# Designing a nanobody against CbiX

The target is the cobalamin biosynthesis protein CbiX from Ramlibacter.

Target sequence: MTRPAVILFGHGSRDPAWREPMDALALRISELSPDTAVICAFLELQAPDFAAAMTELARGGADRVTVLPMFLGVGKHARKDLPRLVEAARVAHPGVSVHLLPSVGERADVLDLLANAVLQADP

Starting nanobody, numbered sequentially along the chain: QVQLVESGGGSVQAGGSLRLSCAASGVTDGILYMGWFRQAPGKQREFVAAIYVPGGTTYYADSVKGRFTITRDNAKNTMYLQMDSLKPEDTAVYYCNAFATLPSGRLKNYWGQGTQVTVSS

Structure prediction before any mutation:
């Protein structure tokens, strides 16, 4: 029996409004799947960080965690730091399967949606 | 935990106004969205209006744009829905909603008990 959870992972910002796109996505996931736990986690500047989010989800009984990096562009620290954090979480929580998805900016389906939105925009 | 208490519902003639209030209490510093949904008999609950609390951005369903105004008093953790130019179609139970992050990081929806709004022709 699977107990799924999601981490939406972003860079973080000192601007409290910066995270709204992540919160909006979390809300939509919660509506589509009320039994799926969702945490927004941040690389820096905001809590929780990735390790804290993984600890909370494991404590709550999640056995599968899907991680979606919320990046359009990917800097060196994000490219190196997130895979390192995921591997550390796998070691710390061996009963939890952690699946790291491509970031939003790398997904062909997202790029197709954005391209169509721009080309079909109606004022 | 977040508790939501609505007030301000009632009966009014078409063209009139009402103001709904929603007071939030408990662990409120994690609230991300506050808003209003409504449900008429035999219909699905529908979105009315919301505020994204950290940024202050407001959102409205097309059916209420220009007639309803959502505001929030940050000091009191109270949200208001000013409903002007009311129509019989606005008759429904109105529910306050909050989407919040718990101290643990988990995200949760909270709902009030609802307040009846009745608009007669």

All complexes here are computer models, so every binding outcome is a prediction rather than a measurement.

## CDR2 and the acidic helix

What happens when the nanobody takes valine in place of Tyr52, tryptophan in place of Tyr59, lysine in place of Arg106 and glycine in place of Leu107?

Prediction: Computed binding goes down sharply, and no reliable pose emerges. In the starting design, our baseline, the CDR2 tyrosines hydrogen-bond to a target helix, Tyr52 to Asp23 and Tyr59 to Glu20. In CDR3, Arg106 forms a salt bridge with target Glu56, and Leu107 rests on target Val38. With all four changed, blame cannot be assigned.

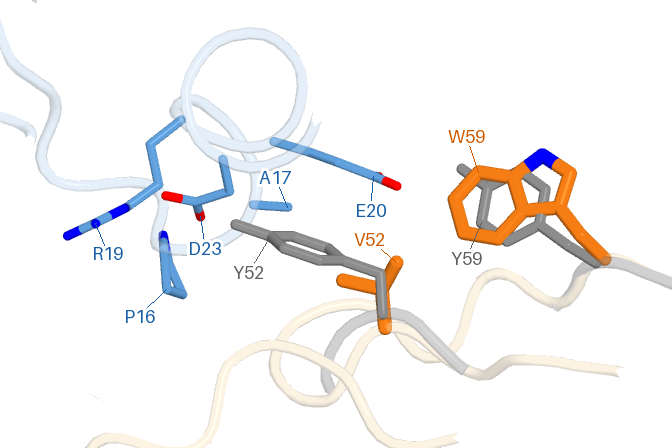
Valine 52 and tryptophan 59 are overlaid on the baseline pose near target Glu20 and Asp23, with old side chains gray, new ones orange and target residues blue. The close-ups each come from a single predicted structure, whose polar contacts are dashed; the description keeps to bonds found in a majority of the models.

How about glutamate in place of Tyr33, glutamine in place of Tyr52, methionine in place of Phe99 and tyrosine in place of Gly105?

Prediction: The variant badly underperforms in silico, with no dependable placement. Tyr33 in CDR1 had hydrogen-bonded to target Glu20 and lain against Asp23, Ala24 and Leu27, while Phe99 in CDR3 covered target Ala26 and Leu27. Losing three rings and bringing a carboxylate toward two acids could both hurt.

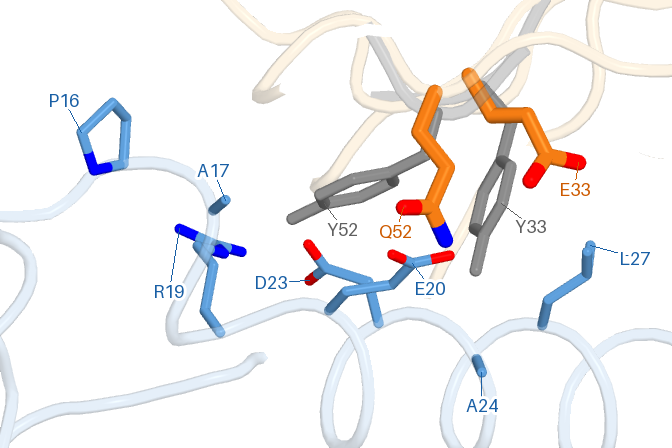
Glutamine 52 and glutamate 33 are overlaid on the baseline pose beside target Glu20, Asp23 and Leu27.

What does asparagine in place of Tyr59 do alone?

Prediction: The loss in computed binding is large. Asn59 makes no lasting target contact, and Tyr33 also loses its hold on target Glu20. Asparagine can donate hydrogen bonds, but is probably too short to reach that acid.

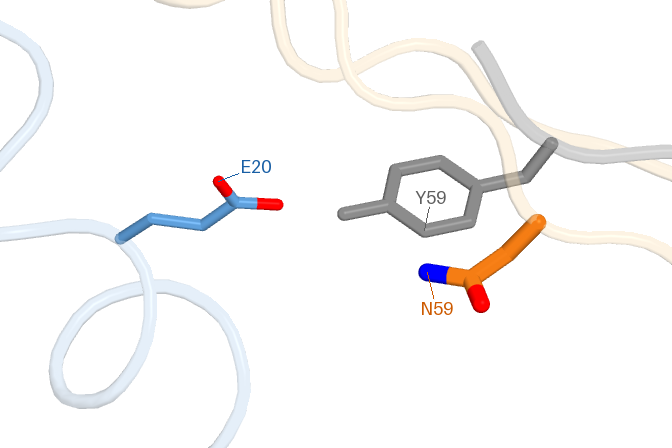
Asparagine 59 is shown with target Glu20.

And serine in place of Tyr52?

Prediction: The modelled interface deteriorates severely, leaving the pose uncertain. Besides bonding to target Asp23, Tyr52 lies against Ala17, Glu20 and Asp23. Serine keeps a hydroxyl, so the ring's surface and reach are likely what matter.

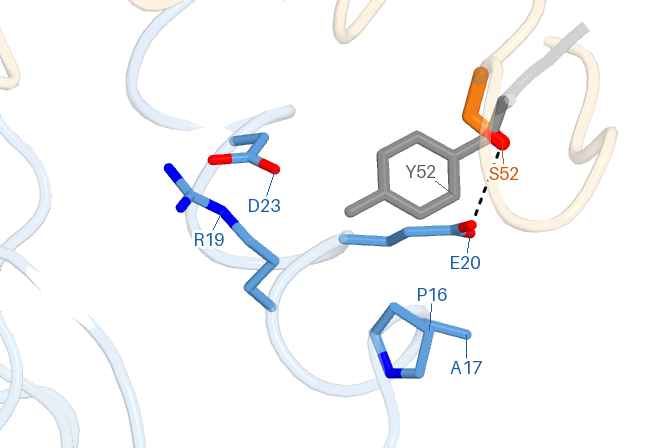
Serine 52 is shown near target Ala17, Glu20 and Asp23.

What follows from tryptophan in place of both Leu32 and Leu107, histidine in place of Tyr52 and lysine in place of Tyr59?

Prediction: Computed binding drops steeply, without a trustworthy pose. Leu32 had touched target Asp23, and Leu107 had paired backbone to backbone with Val38 on a target strand. Tryptophans may crowd these sites, though replacing both CDR2 tyrosines could be explanation enough.

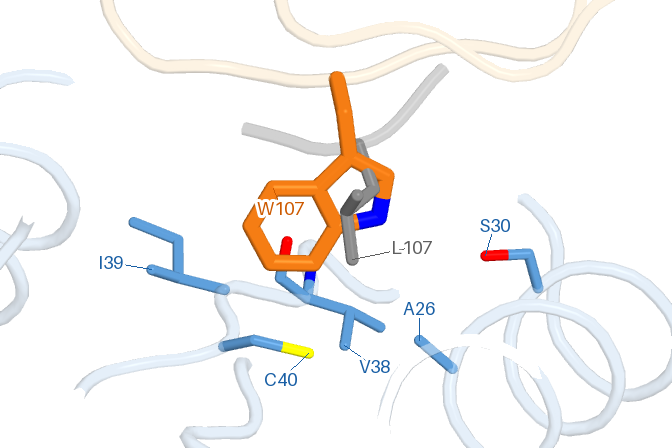
Tryptophan 107 is overlaid on the baseline pose near target Ala26, Val38 and Cys40.

Does the helix accept lysine in place of Tyr52, paired with leucine in place of Ser104?

Prediction: A large predicted loss results, and the model cannot settle on a pose. Lysine might seem to suit target Glu20 and Asp23, but it lacks tyrosine's flat packing face. Ser104 had touched target Glu56, so the leucine may contribute too.

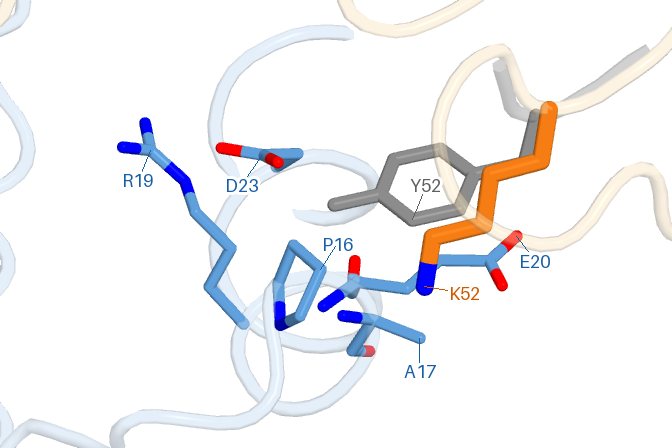
Lysine 52 is overlaid on the baseline pose beside target Glu20 and Asp23.

What about tryptophan in place of Tyr52, proline in place of Gly55, and tyrosine in place of both Phe99 and Leu107?

Prediction: This variant falls far below the baseline in silico, with no credible placement. Tryptophan is aromatic but lacks the hydroxyl that can reach target Asp23. Proline could also distort CDR2 where Gly55 grazed target Ala17.

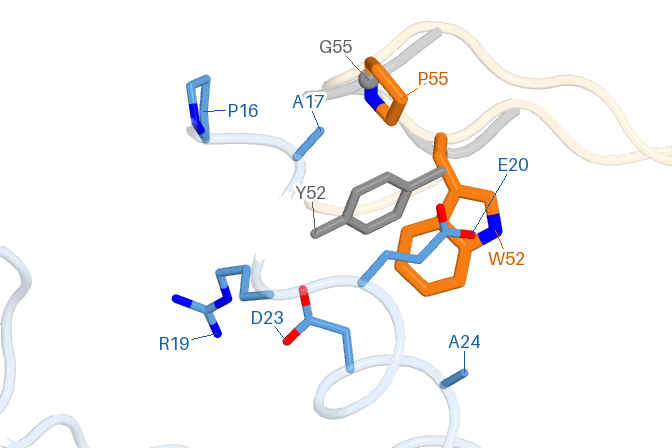
Tryptophan 52 and proline 55 are overlaid on the baseline pose near target Ala17, Glu20 and Asp23.

## CDR3 and the target strand

How does the design respond to glutamine in place of Pro54 and phenylalanine in place of Asn109?

Prediction: Computed binding goes down a long way, and the pose becomes unreliable. Pro54 had rested on the target's loop residue Pro16, while Asn109 only brushed target Leu27 and Ser30. Either a looser CDR2 or a bulky ring in CDR3 could be responsible.

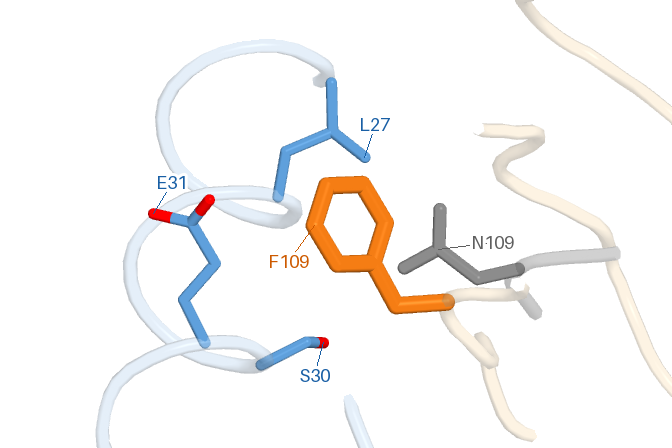
Phenylalanine 109 is shown near target Leu27, Ser30 and Glu31.

What if CDR3 takes leucine in place of Phe99, threonine in place of Ser104, isoleucine in place of Arg106 and asparagine in place of Leu107?

Prediction: The modelled interface deteriorates greatly, and no convincing pose remains. These positions had contacted target Ala26, Leu27, Val38, Ile39 and Glu56. This variant alone cannot show which mutation is costly.

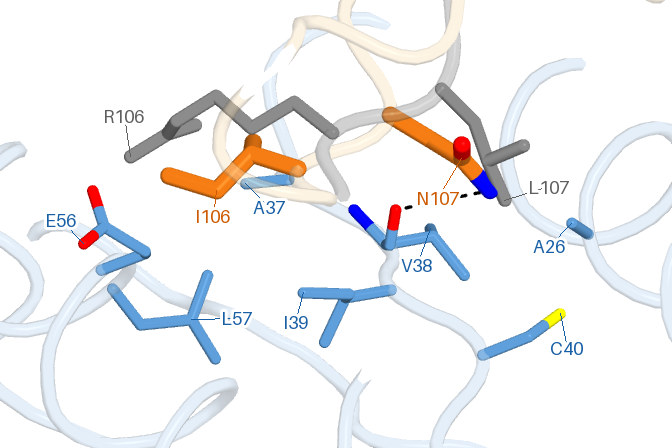
Isoleucine 106 and asparagine 107 are shown near target Val38, Ile39 and Glu56.

What happens with just threonine in place of Ser104 and isoleucine in place of Arg106?

Prediction: The pair outperforms the baseline in silico, and both mutations are carried forward. Thr104 still touches target Glu56. Ile106 gives up the salt bridge to Glu56 but keeps packing against target Ile39, and position 106 no longer holds a positive charge near target Arg59. A nonpolar partner for Ile39 may be worth more than the ion pair, although threonine's share is unknown. The previous loss now points to Leu99, Asn107 or their combination with these mutations.

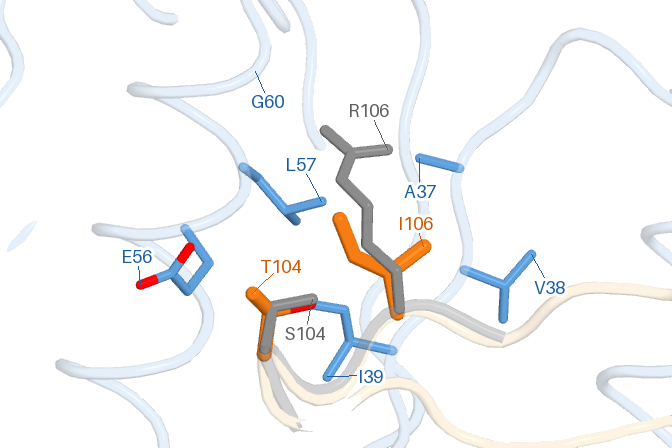
Isoleucine 106 and threonine 104 are shown with target Ile39, Glu56 and Leu57.

What does phenylalanine in place of Gly105 do next door?

Prediction: Computed binding goes up, and Phe105 joins the baseline. Glycine scarcely met the target strand, whereas the ring sits against target Ile39 and the loop residues Ala47 and Pro48. It probably buries a nonpolar patch that had gone unused.

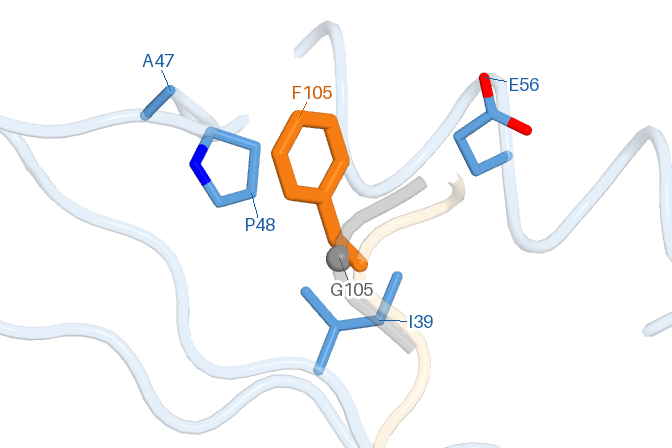
Phenylalanine 105 is shown with target Ile39, Ala47 and Pro48.

## The length of the helix face

Where do glycine in place of Pro54, arginine in place of Gly55, tyrosine in place of Phe99 and proline in place of Thr104 lead?

Prediction: They bring a heavy predicted loss, with no secure pose. The original residues met target Pro16, Ala17, Ala26, Leu27 and Glu56. Changing glycines and prolines may reshape both loops, but there are no new contacts to test that idea against.

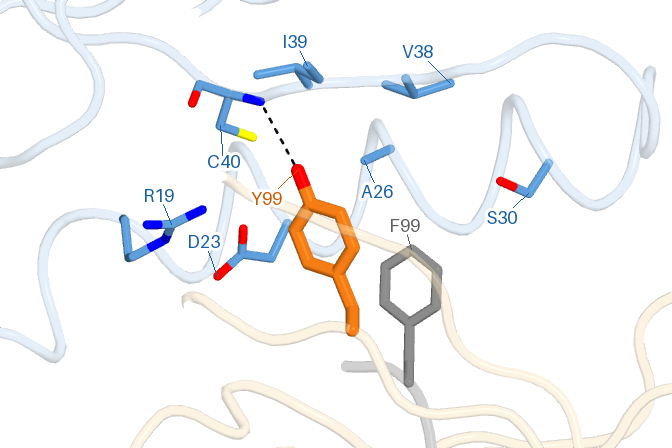
Tyrosine 99 is shown near target Asp23, Ala26 and Ser30.

What about asparagine in place of Tyr33, histidine in place of Tyr52, lysine in place of Pro54 and leucine in place of Asn109?

Prediction: The variant underperforms in silico by a wide margin. Asn33 merely skims target Leu27, and Lys54 hardly meets Pro16. His52 touches target Glu20 but loses tyrosine's hydrogen bonds to Asp23 and the Glu20 backbone, and Tyr59 loses its bond too. Leu109 gains packing on target Leu27, Ser30 and Glu31, apparently too little to compensate.

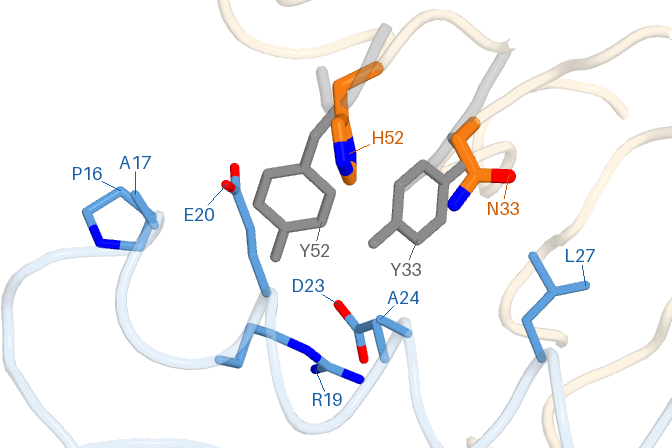
Histidine 52 and asparagine 33 are shown near target Glu20, Asp23 and Leu27.

How does leucine in place of both Tyr52 and Phe99 fare?

Prediction: Computed binding falls drastically, and the placement is doubtful. Leucine preserves nonpolar character, but at position 52 its side chain cannot hydrogen-bond to target Glu20 or Asp23. The helix also loses the ring at 99.

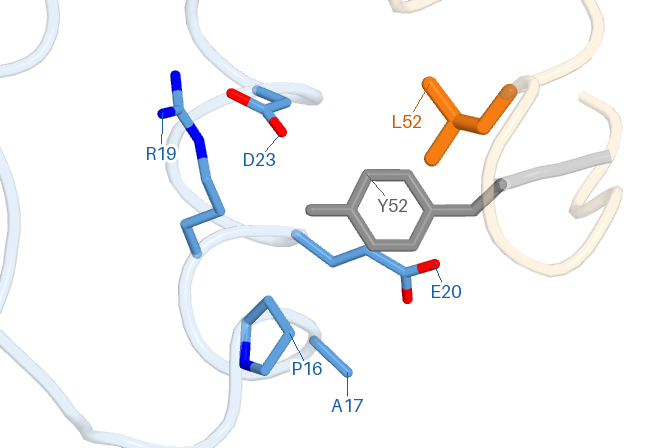
Leucine 52 is shown near target Ala17, Glu20 and Asp23.

And leucine in place of Phe99 by itself?

Prediction: The modelled interface deteriorates, though less than with the double mutation. Leu99 keeps target Leu27 but trades Ala26 for the charged Asp23, presumably a poorer match. The comparison suggests that replacing Tyr52 added considerable harm.

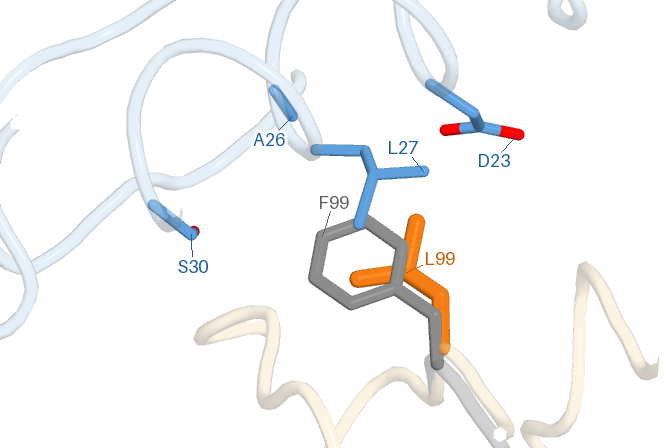
Leucine 99 is shown with target Asp23, Ala26 and Leu27.

What comes of lysine in place of Leu32, phenylalanine in place of Tyr33, glutamate in place of Thr101 and leucine in place of Asn109?

Prediction: There is a predicted gain, and all four mutations enter the baseline. Glu101 forms a salt bridge with target Arg19, where threonine had no steady contact, and Leu109 packs against target Leu27. Phe33 gives up target Glu20 but still covers Asp23, Ala24 and Leu27, suggesting that the hydroxyl is dispensable here. Lys32 keeps contact with target Asp23, although its charge lies near Arg19, and Leu107 loses its packing on target Val38. The new bridge and nonpolar contact plausibly outweigh these costs, but no mutation is tested alone.

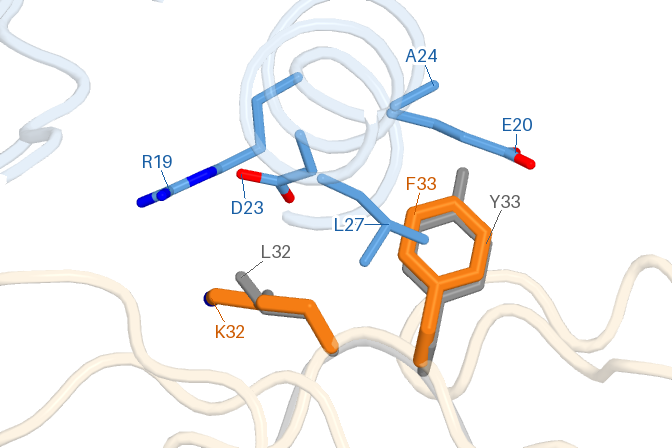
Phenylalanine 33 and lysine 32 are shown with target Arg19, Asp23 and Leu27.

## The backbone pairing at Val38

What is the effect of arginine in place of Leu107 and tyrosine in place of Leu109?

Prediction: Computed binding goes down markedly. Arg107 keeps the backbone bond to target Val38, bridges to Asp23 and packs against Ala26, Val38 and Cys40. Tyr109 adds a hydrogen bond to target Glu31. Arginine's nearness to target Arg19 may be costly, but the contacts do not really explain so large a loss.

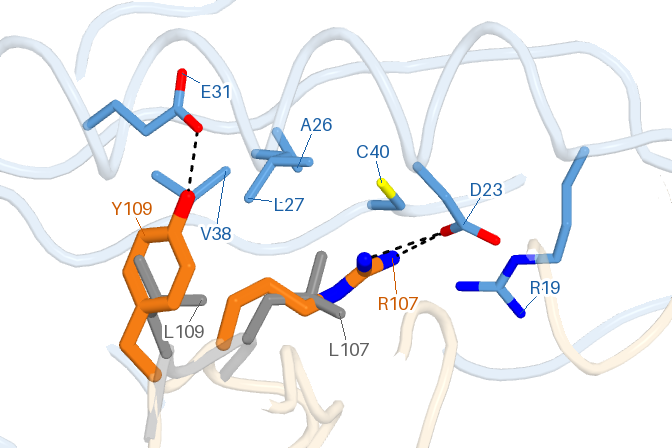
Arginine 107 and tyrosine 109 are shown with target Arg19, Asp23, Glu31 and Val38.

What about leucine in place of Phe105 and isoleucine in place of Leu107?

Prediction: The predicted loss is large. Leu105 keeps target Ile39 and Pro48 but exchanges Ala47 for Ala52 and Glu56. Ile107 retains the backbone bond to target Val38 and adds contact with Cys40. The flat ring may fit better, or isoleucine's branching may strain the loop, but the contacts leave this unresolved.

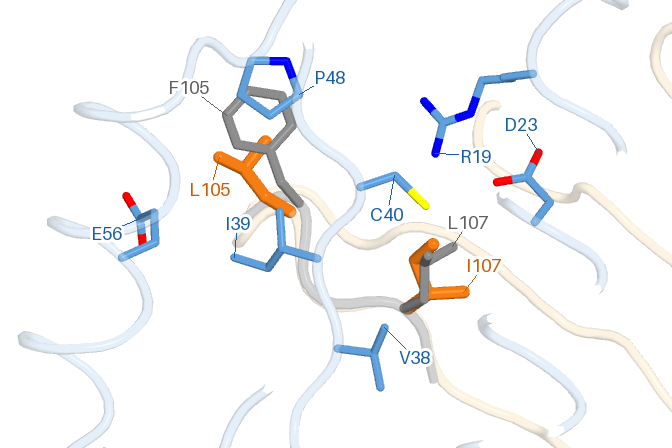
Leucine 105 and isoleucine 107 are shown near target Val38, Ile39, Cys40 and Pro48.

## What the target wants

The best design carries Lys32, Phe33, Glu101, Thr104, Phe105, Ile106 and Leu109. It far outperforms the start in silico, and its interface is modelled with confidence.

Final sequence: QVQLVESGGGSVQAGGSLRLSCAASGVTDGIKFMGWFRQAPGKQREFVAAIYVPGGTTYYADSVKGRFTITRDNAKNTMYLQMDSLKPEDTAVYYCNAFAELPTFILKLYWGQGTQVTVSS

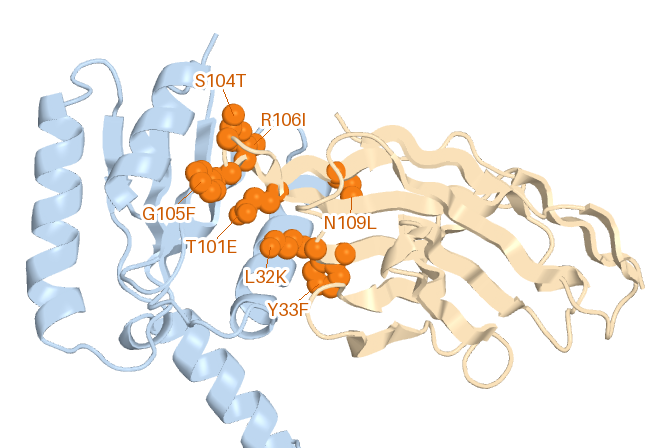
The final complex shows the target in pale blue and the nanobody in pale orange, with side chains that differ from the start as orange spheres.

Along the target helix, the predictions favor tyrosines at nanobody positions 52 and 59, whose long reach brings hydroxyls to target Glu20 and Asp23. They favor rings at 33 and 99 over the target's Ala24, Ala26 and Leu27. Leu109 beside target Leu27 and Glu101 opposite target Arg19 fit this picture, though they are supported only as part of a group.

Around the strand, the predictions favor phenylalanine at 105 against target Ile39, Ala47 and Pro48. They also favor isoleucine at 106 against target Ile39 and Leu57, paired with Thr104 beside target Glu56.

The clearest things to avoid are shortening either CDR2 tyrosine and removing the ring of Phe99. Pro54 on target Pro16 and Leu107, whose backbone pairs with target Val38, are also best kept: every variant altering them loses in silico, though always alongside other mutations. Extra contacts or salt bridges alone do not guarantee a predicted gain.